# Fitting a minibinder to a mixed surface on precorrin-2 dehydrogenase

A site with exposed hydrocarbon among charged side chains poses a chemical problem: a binder must cover the nonpolar atoms without stranding charges away from water. Precorrin-2 dehydrogenase from unclassified Elusimicrobiota, possibly represented here by one domain, presented such a site to a 91-residue minibinder. All structures and binding effects below were computed, and none was measured.

Target sequence: MYPVFLDIKGKPCLVVGGGEVAFRKTETLLKSGATQVKVVAPLLHPGFAKLGEKGQVRFFRRKFRLSDLKGAALVVCSTDSEEVNALVGEAAARSGALVNVVDRPALCNFIVPAVFRNGPLTIAVSTGGASPALAKKIRLQLEKTYGGAFAEKVEALRQLRVKMLASKAKADKQAYFRLLRQI

Starting binder: QQTLEAKIKEDKDKKSEKGNDKLFTATLKVGGRTYTFTDANKKQLAYIKILIEEIEDILKEGEPSSAELHEIIMEYYEVIKLHGAVTLKIQ

The predicted pose of the binder on its target:
């Protein structure tokens, strides 16, 4: 696996399915900066209602159609039909999209790792499928070290770096590196 | 008003290249054309059934052109043909 952080702002994202799993995957896309999400399912989990208020998510209350894949850069699929899941996985991959069919590794060309976020800090953990439980355990250990008030230190470094780059003053450079060394 | 007429039959005299899988013929009449999938295996037939459902849903929602229906069928065929020796005849 090639480990990357993808910029999905402005990228067409498709979610096929409307259950609880599809809802949680849609939330993750939005938290990751998605601005164009299309959700297709005959029935939608009640939680989707609040996701549509900002106009970043569009809902189509119907069965999946193959044309839904046109222009999709990223596809997440979780339906109760094994045949639809297989069709989506294969067709999306052929169109050059990134596709994750939930619980079907052979139909995926990317994975979503264990993720911890704290302010501007993001940590992603993968065991390559060896142990999802270990990946979660490692993530929880990292949350203890880099959680809570640590986000304030990261934000302070951001502000000092902006100031250092703008002013080019020796004192601003010294303040940035002083804080960095104390972390 | 357009309708879809779809028929599926097992070809009892034919077997897949591996000799154990049954083969099917599926015929779709829609948009003034007849689309015949020949030598479809069970997996390909499952995709053909999804295609049939999509066309039925679209016909209930509106009046698609013959060109729109043709494009849908051909897009499915591009995926279906990867799973075996199926051929598509258009009349």
């Amino acid at each position: 696996m090639y480990p990357v952080f993808l910029d999905i702002k402005g990228k067409p994202c498709l979610v096929v399915g409307g259950g609880e799993v599809a809802f949680r995957k849609t939330e993750t896309l939005l938290k990751s900066g998605a601005t164009q999400v299309k959700v297709v399912a005959p029935l939608l989990h009640p939680g989707f209602a609040k996701l549509g208020e900002k106009g970043q998510v569009r809902f189509f209350r119907r069965k999946f159609r193959l044309s839904d894949l046109k222009g999709a850069a990223l596809v997440v699929c979780s339906t109760d039909s094994e045949e639809v899941n297989a069709l989506v996985g294969e067709a999306a991959a052929r169109s050059g999209a990134l596709v994750n069919v939930v619980d079907r590794p052979a139909l995926c060309n990317f994975i979503v790792p264990a993720v911890f976020r704290n302010g501007p800090l993001t940590i992603a953990v993968s065991t390559g499928g060896a142990s999802p439980a270990l990946a979660k355990k490692i993530r929880l250990q990292l949350e203890k070290t880099y959680g809570g008030a640590f986000a304030e230190k990261v934000e302070a470094l951001r502000q000092l770096r902006v100031k250092m780059l703008a002013s080019k003053a020796k004192a601003d450079k010294q303040a940035y590196f002083r804080l960095l060394r104390q972390i | 008003q357009q309708t879809l007429e779809a028929k599926i039959k097992e070809d009892k005299d034919k077997k897949s290249e591996k000799g154990n899988d049954k083969l099917f013929t599926a015929t779709l009449k829609v948009g003034g054309r007849t689309y015949t999938f020949t030598d479809a295996n069970k997996k390909q037939l499952a995709y053909i059934k999804i295609l049939i459902e999509e066309i039925e849903d679209i016909l209930k929602e509106g009046e698609p052109s013959s060109a729109e229906l043709h494009e849908i069928i051909m897009e499915y065929y591009e995926v279906i043909k990867l799973h075996g020796a199926v051929t598509l005849k258009i009349q």

Two binder helices faced the target's nonpolar L66 and L87, its acidic E83 and E90, and a basic loop carrying K63 and R65. Each variant was made from, and compared with, the parent sequence, meaning the best design up to that point.

## The basic loop and neighboring helices

With E54W in helix 1 and E75V in helix 2, predicted affinity fell sharply. Binder E54 had rested against target R65 and hydrogen-bonded to the L66 backbone, while binder E75 had paired with target K70. Neither replacement carried a charge, and the variant could not be placed reliably on the target.

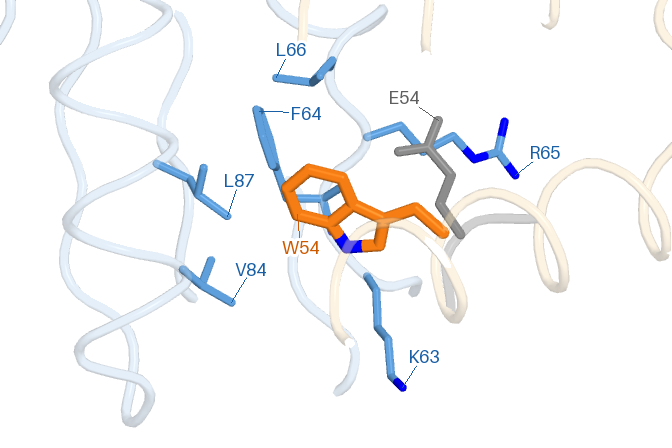
E54W near target R65 and L66, with the old side chain gray, the new one orange and target residues blue. Only one of the repeated predictions is pictured each time, with dashes for its possible hydrogen bonds; the description keeps to bonds found in a majority of the models.

The helix 1 mutations Y47V and E61Y ranked far lower. Binder Y47 had covered target A86 and L87 and hydrogen-bonded to E90, but the small valine reached only L87. Tyrosine at 61 gave up the salt bridge to target R65. New hydrogen bonds elsewhere apparently could not compensate.

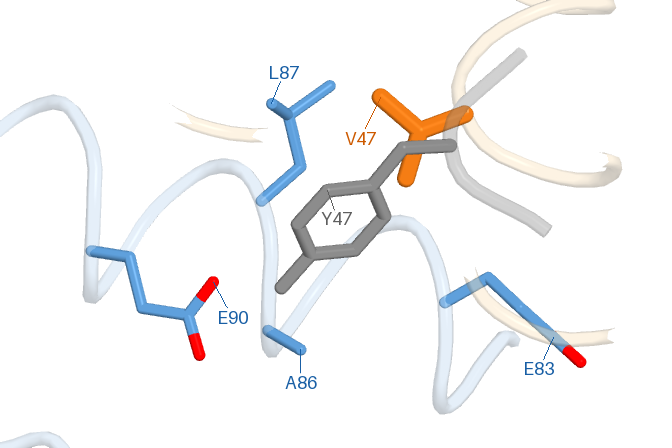
Y47V beside target A86, L87 and E90.

A variant carrying Y76V and E78R in helix 2 was predicted to bind much worse. Binder Y76 had lain across target L66 and L87, and E78 had grazed R94. No dependable complex emerged, perhaps because valine left the leucines uncovered or the new arginine repelled target R94.

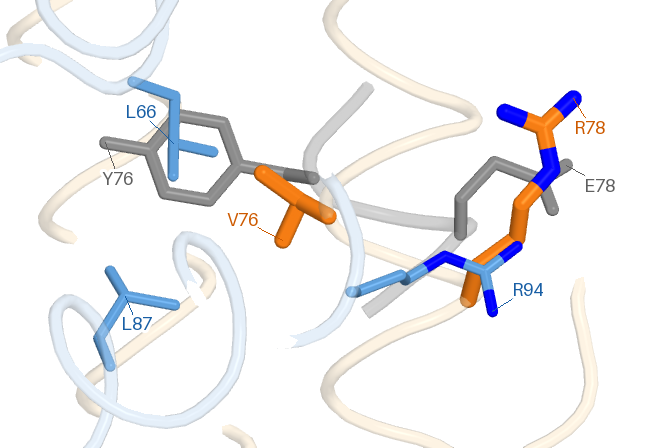
Y76V and E78R with target L66, L87 and R94.

Combining E61Q with E75F lowered predicted affinity steeply. The two glutamates had formed salt bridges with target R65 and K70, respectively. Both charges vanished together and the binding geometry became uncertain, so their effects could not be separated.

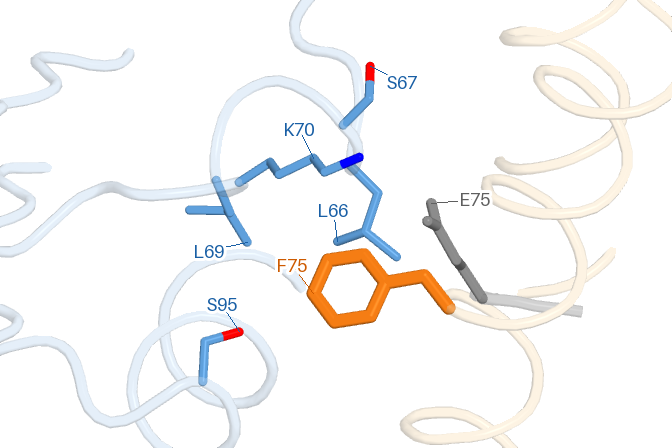
E75F near target L66, S67 and K70.

E54K with Y76L also ranked far lower, without a trustworthy pose. Lysine put a positive charge where the binder had met target R65, and could not accept a backbone hydrogen bond as glutamate can. Leucine offered target L66 and L87 less surface than tyrosine had.

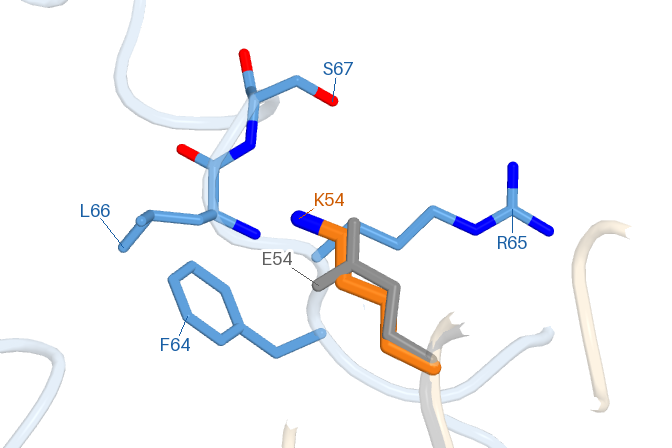
E54K, overlaid on the parent's pose, near target R65 and L66.

## Helix 2 at the rim

The variant with E75D and Y77F was predicted to bind better and became the parent sequence. The shorter aspartate kept its charge but only brushed target L66 and K70, losing the salt bridge. Binder residue 77 made no lasting contact before or after. These contacts did not explain the gain, though they suggested that this bridge was dispensable.

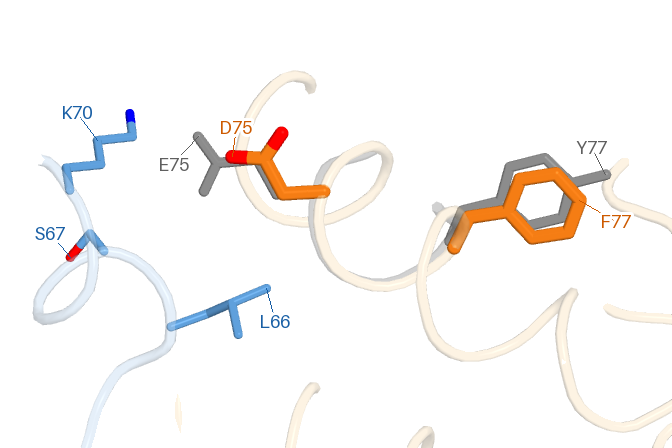
E75D and Y77F, with target L66, S67 and K70.

Adding E71Q and L82M raised predicted affinity, and both were carried forward. Glutamine surrendered the binder's remaining salt bridge to target K70, while methionine, like leucine before it, just reached target R94. No new contact accounted for the rise. Exposed ion pairs often contribute little, since water solvates the separated charges well.

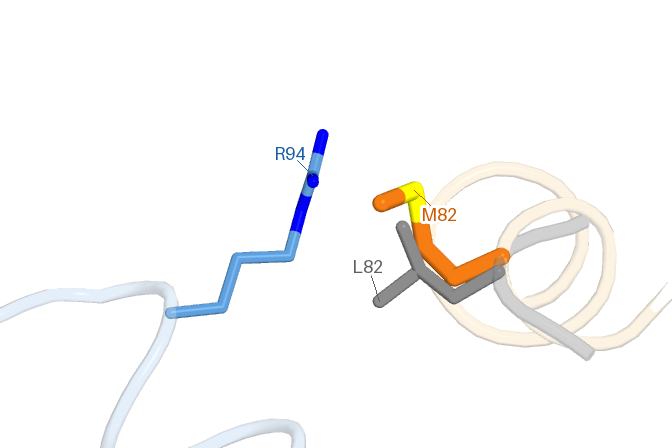
L82M beside target R94.

## Helix 1, from R65 to E83

Pairing E54K with Y76I ranked far below the new parent. Again the binder lost the glutamate facing target R65 and the ring covering target L66 and L87, and again its position was unresolved. Isoleucine in place of leucine at 76 did not rescue the combination.

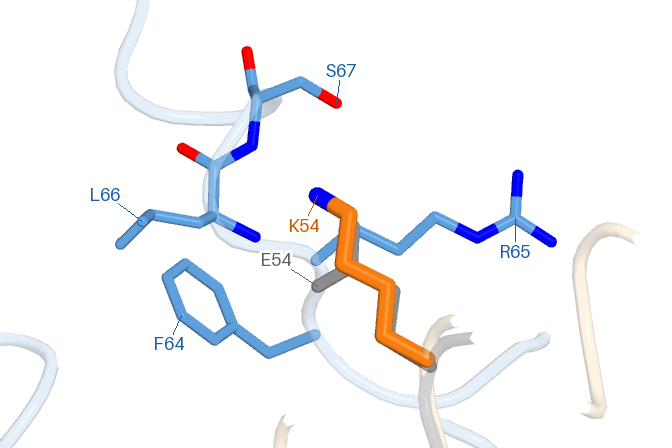
E54K near target F64, R65 and L66, superimposed on the parent's pose.

K22P and A46S left predicted affinity essentially unchanged and were not kept. Binder residue 22 sat in a loop without steady target contact either way. Serine at 46 rested against target E83 as alanine had, suggesting room for a small polar group.

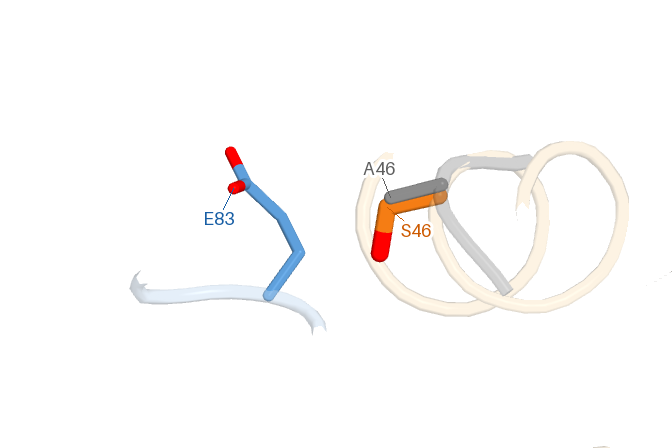
A46S next to target E83.

With E54L and E61R, the binder was predicted to bind much worse. Both glutamates had engaged target R65. Leucine could not reproduce the hydrogen bond from binder E54 to the target backbone, and arginine reversed the charge at 61, which may explain why no convincing complex formed.

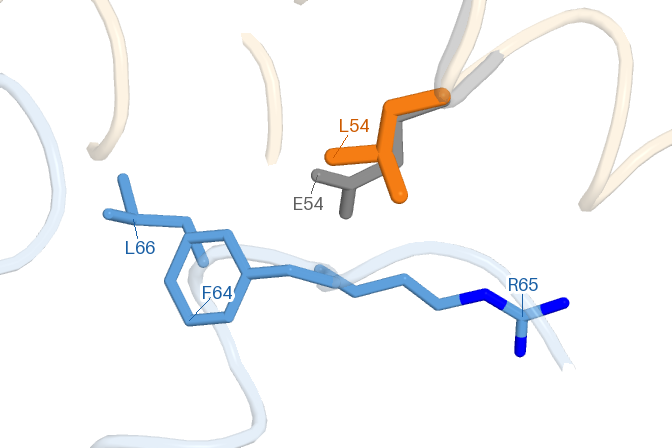
E54L, laid onto the parent's pose, by target R65 and L66.

Y47W together with E54Y ranked far lower. The binder shifted: its tryptophan lay against target F64, L66, L87 and A91, without tyrosine's hydrogen bonds to E90 and the L87 backbone. Binder Y54 still touched target R65 but lost the backbone bond to L66, and binder I50 left target E83, V84 and L87. The larger rings seemed to disrupt the existing fit.

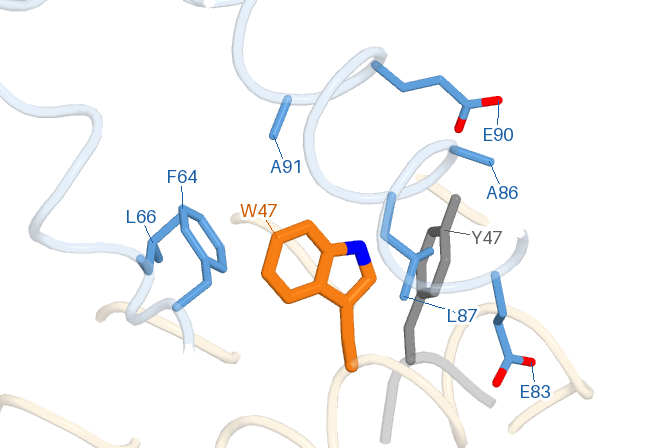
Y47W among target F64, L66, L87, E90 and A91.

Predicted affinity fell with A46K and E78G. Lysine added a salt bridge to target E83, but glycine traded one that binder E78 now made with target R94 for a backbone hydrogen bond. Binder Y47 also lost its bond to the target's L87 backbone. Glycine's tendency to destabilize helices may have contributed.

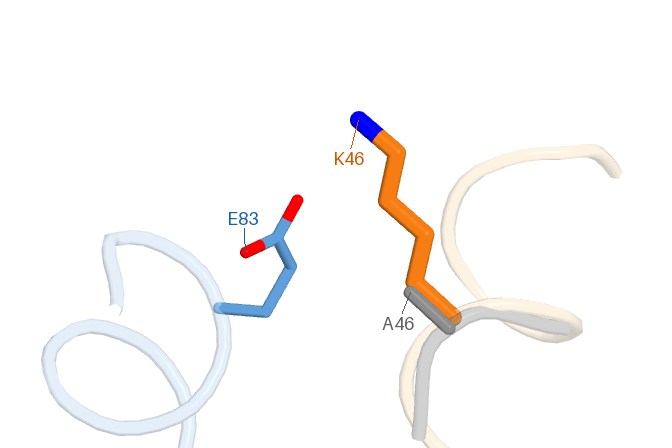
A46K alongside target E83.

The Y47M and E61Q variant was predicted to bind far worse. Methionine only skimmed target E83, A86 and L87, with no hydroxyl for E90, and neutral glutamine hardly reached target R65. Binder D57 picked up a salt bridge to that arginine, but binder K43 lost its own to target E90.

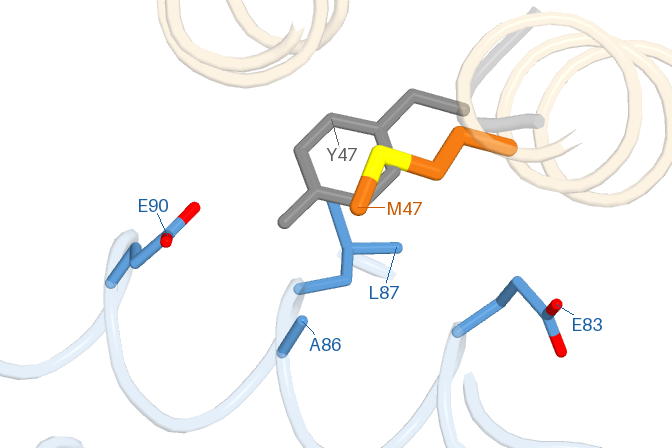
Y47M facing target E83, A86, L87 and E90.

## Around L87 and E90

S16D and H83N ranked higher and entered the parent sequence. Binder loop residue 16 had no stable target contact in either form. In helix 2, asparagine preserved histidine's hydrogen bond to target E90, while binder Y47 gained contact with E90 and a bond to the target's A86 backbone. The smaller residue may have let the tyrosine settle closer, though neither mutation was tried alone.

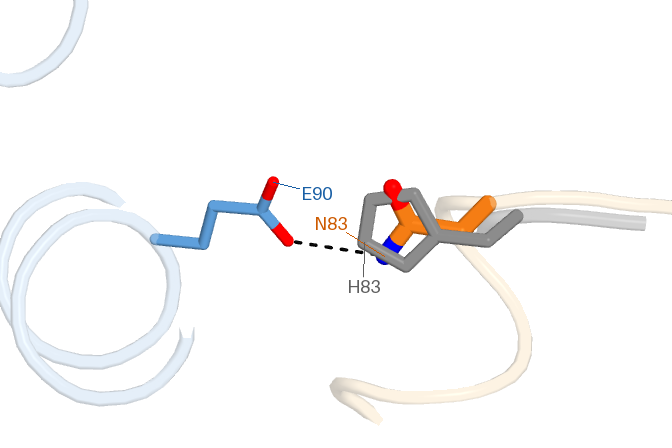
H83N with target E90.

Introducing Y76R and V79I sent predicted affinity down sharply. Arginine still lay on target L66 and L87, but brought a charge to nonpolar surroundings. Binder residue 79 moved from target L87 and A91 to A91 and R94, and the salt bridge between binder E78 and target R94 disappeared, possibly through crowding.

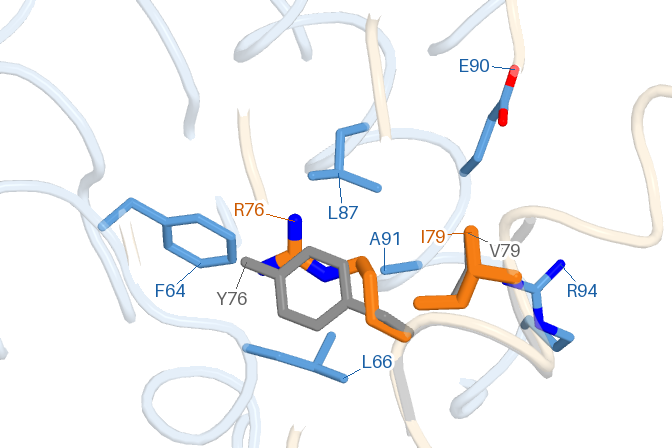
V79I and Y76R near target L66, L87, A91 and R94.

Y47W combined with I50A ranked much lower. Tryptophan still covered target A86, L87 and E90, but exchanged tyrosine's hydrogen bonds for a bond to the E83 backbone. Isoleucine had spanned target E83, V84 and L87, whereas alanine scarcely met L87. Binder Y76 and V79 also lost that leucine, suggesting that the whole nonpolar cluster had loosened.

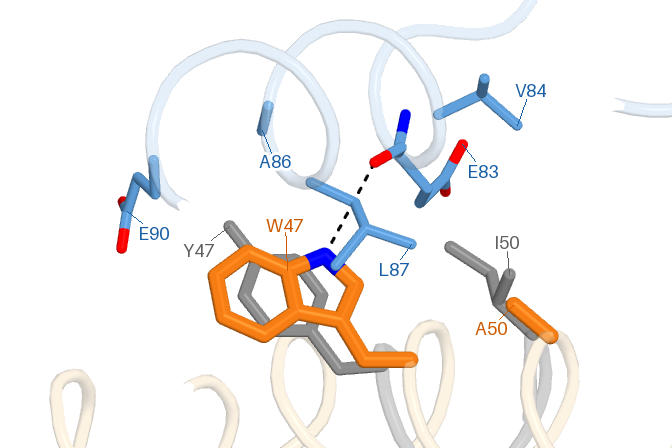
Y47W and I50A opposite target E83, V84, A86, L87 and E90.

With K43N and Y76H, the binder was predicted to bind worse. Asparagine at 43, in helix 1, lost lysine's salt bridge to target E90. Histidine's smaller, more polar ring stayed on target L66 but no longer reached L87. Either loss could have mattered.

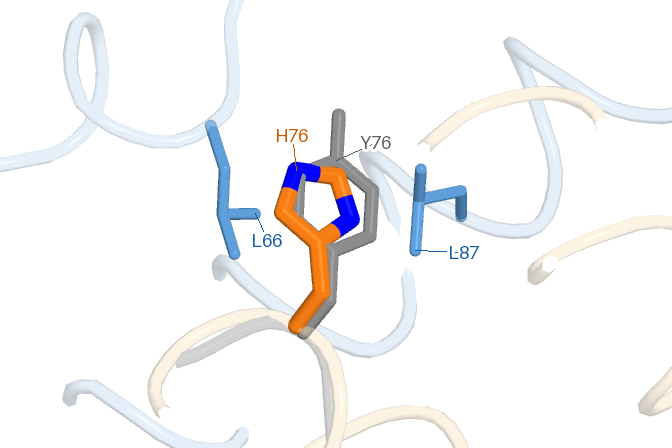
Y76H beside target L66 and L87.

E54Y with E61Q produced a large fall in predicted affinity. Tyrosine leaned on target R65 without glutamate's bond to the L66 backbone, and glutamine gave up the R65 salt bridge. Binder Y76 gained a bond to that backbone but slipped off target L87, apparently a poor exchange.

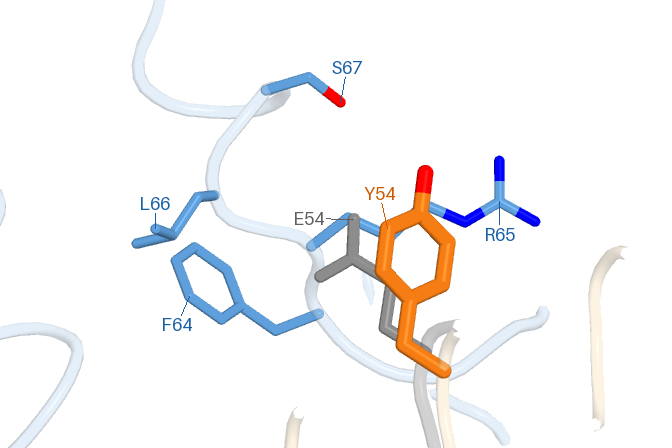
E54Y near target R65, L66 and S67.

## The interface as a whole

The best design carried S16D, E71Q, E75D, Y77F, L82M and H83N. It ranked far above the starting binder and had a confidently predicted interface, in which binder M82 now lay against target R94.

Final binder: QQTLEAKIKEDKDKKDEKGNDKLFTATLKVGGRTYTFTDANKKQLAYIKILIEEIEDILKEGEPSSAELHQIIMDYFEVIKMNGAVTLKIQ

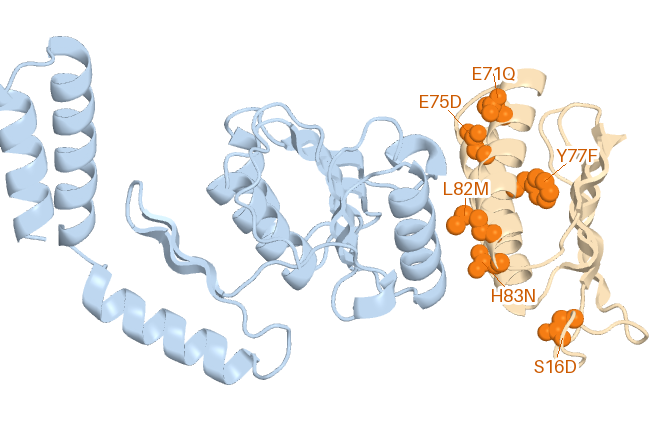
The final complex, with the target pale blue, the binder pale orange and side chains differing from the start as orange spheres.

Because mutations came in pairs, preferences at single positions remained inferences. The predictions favored a nonpolar center of binder Y47, I50, Y76 and V79 around target L87. Tyrosine suited 47, where it offered both a ring and hydrogen bonding, and 76, where it spanned the target's two leucines. Every variant replacing any of these four ranked lower.

Around that center, the predictions favored binder glutamates at 54 and 61 for target R65 and the L66 backbone, and at 78 for R94. Binder E53 paired with target K63 but was never varied. Target E90 was best served by binder K43, Y47 and a compact hydrogen-bond donor at 83, while small residues sufficed at binder position 46.

Salt bridges to target K70 appeared optional. The changes to avoid, by these predictions, were removing or reversing the negative charges facing target R65, uncovering L87, and replacing either central tyrosine, even with a larger side chain.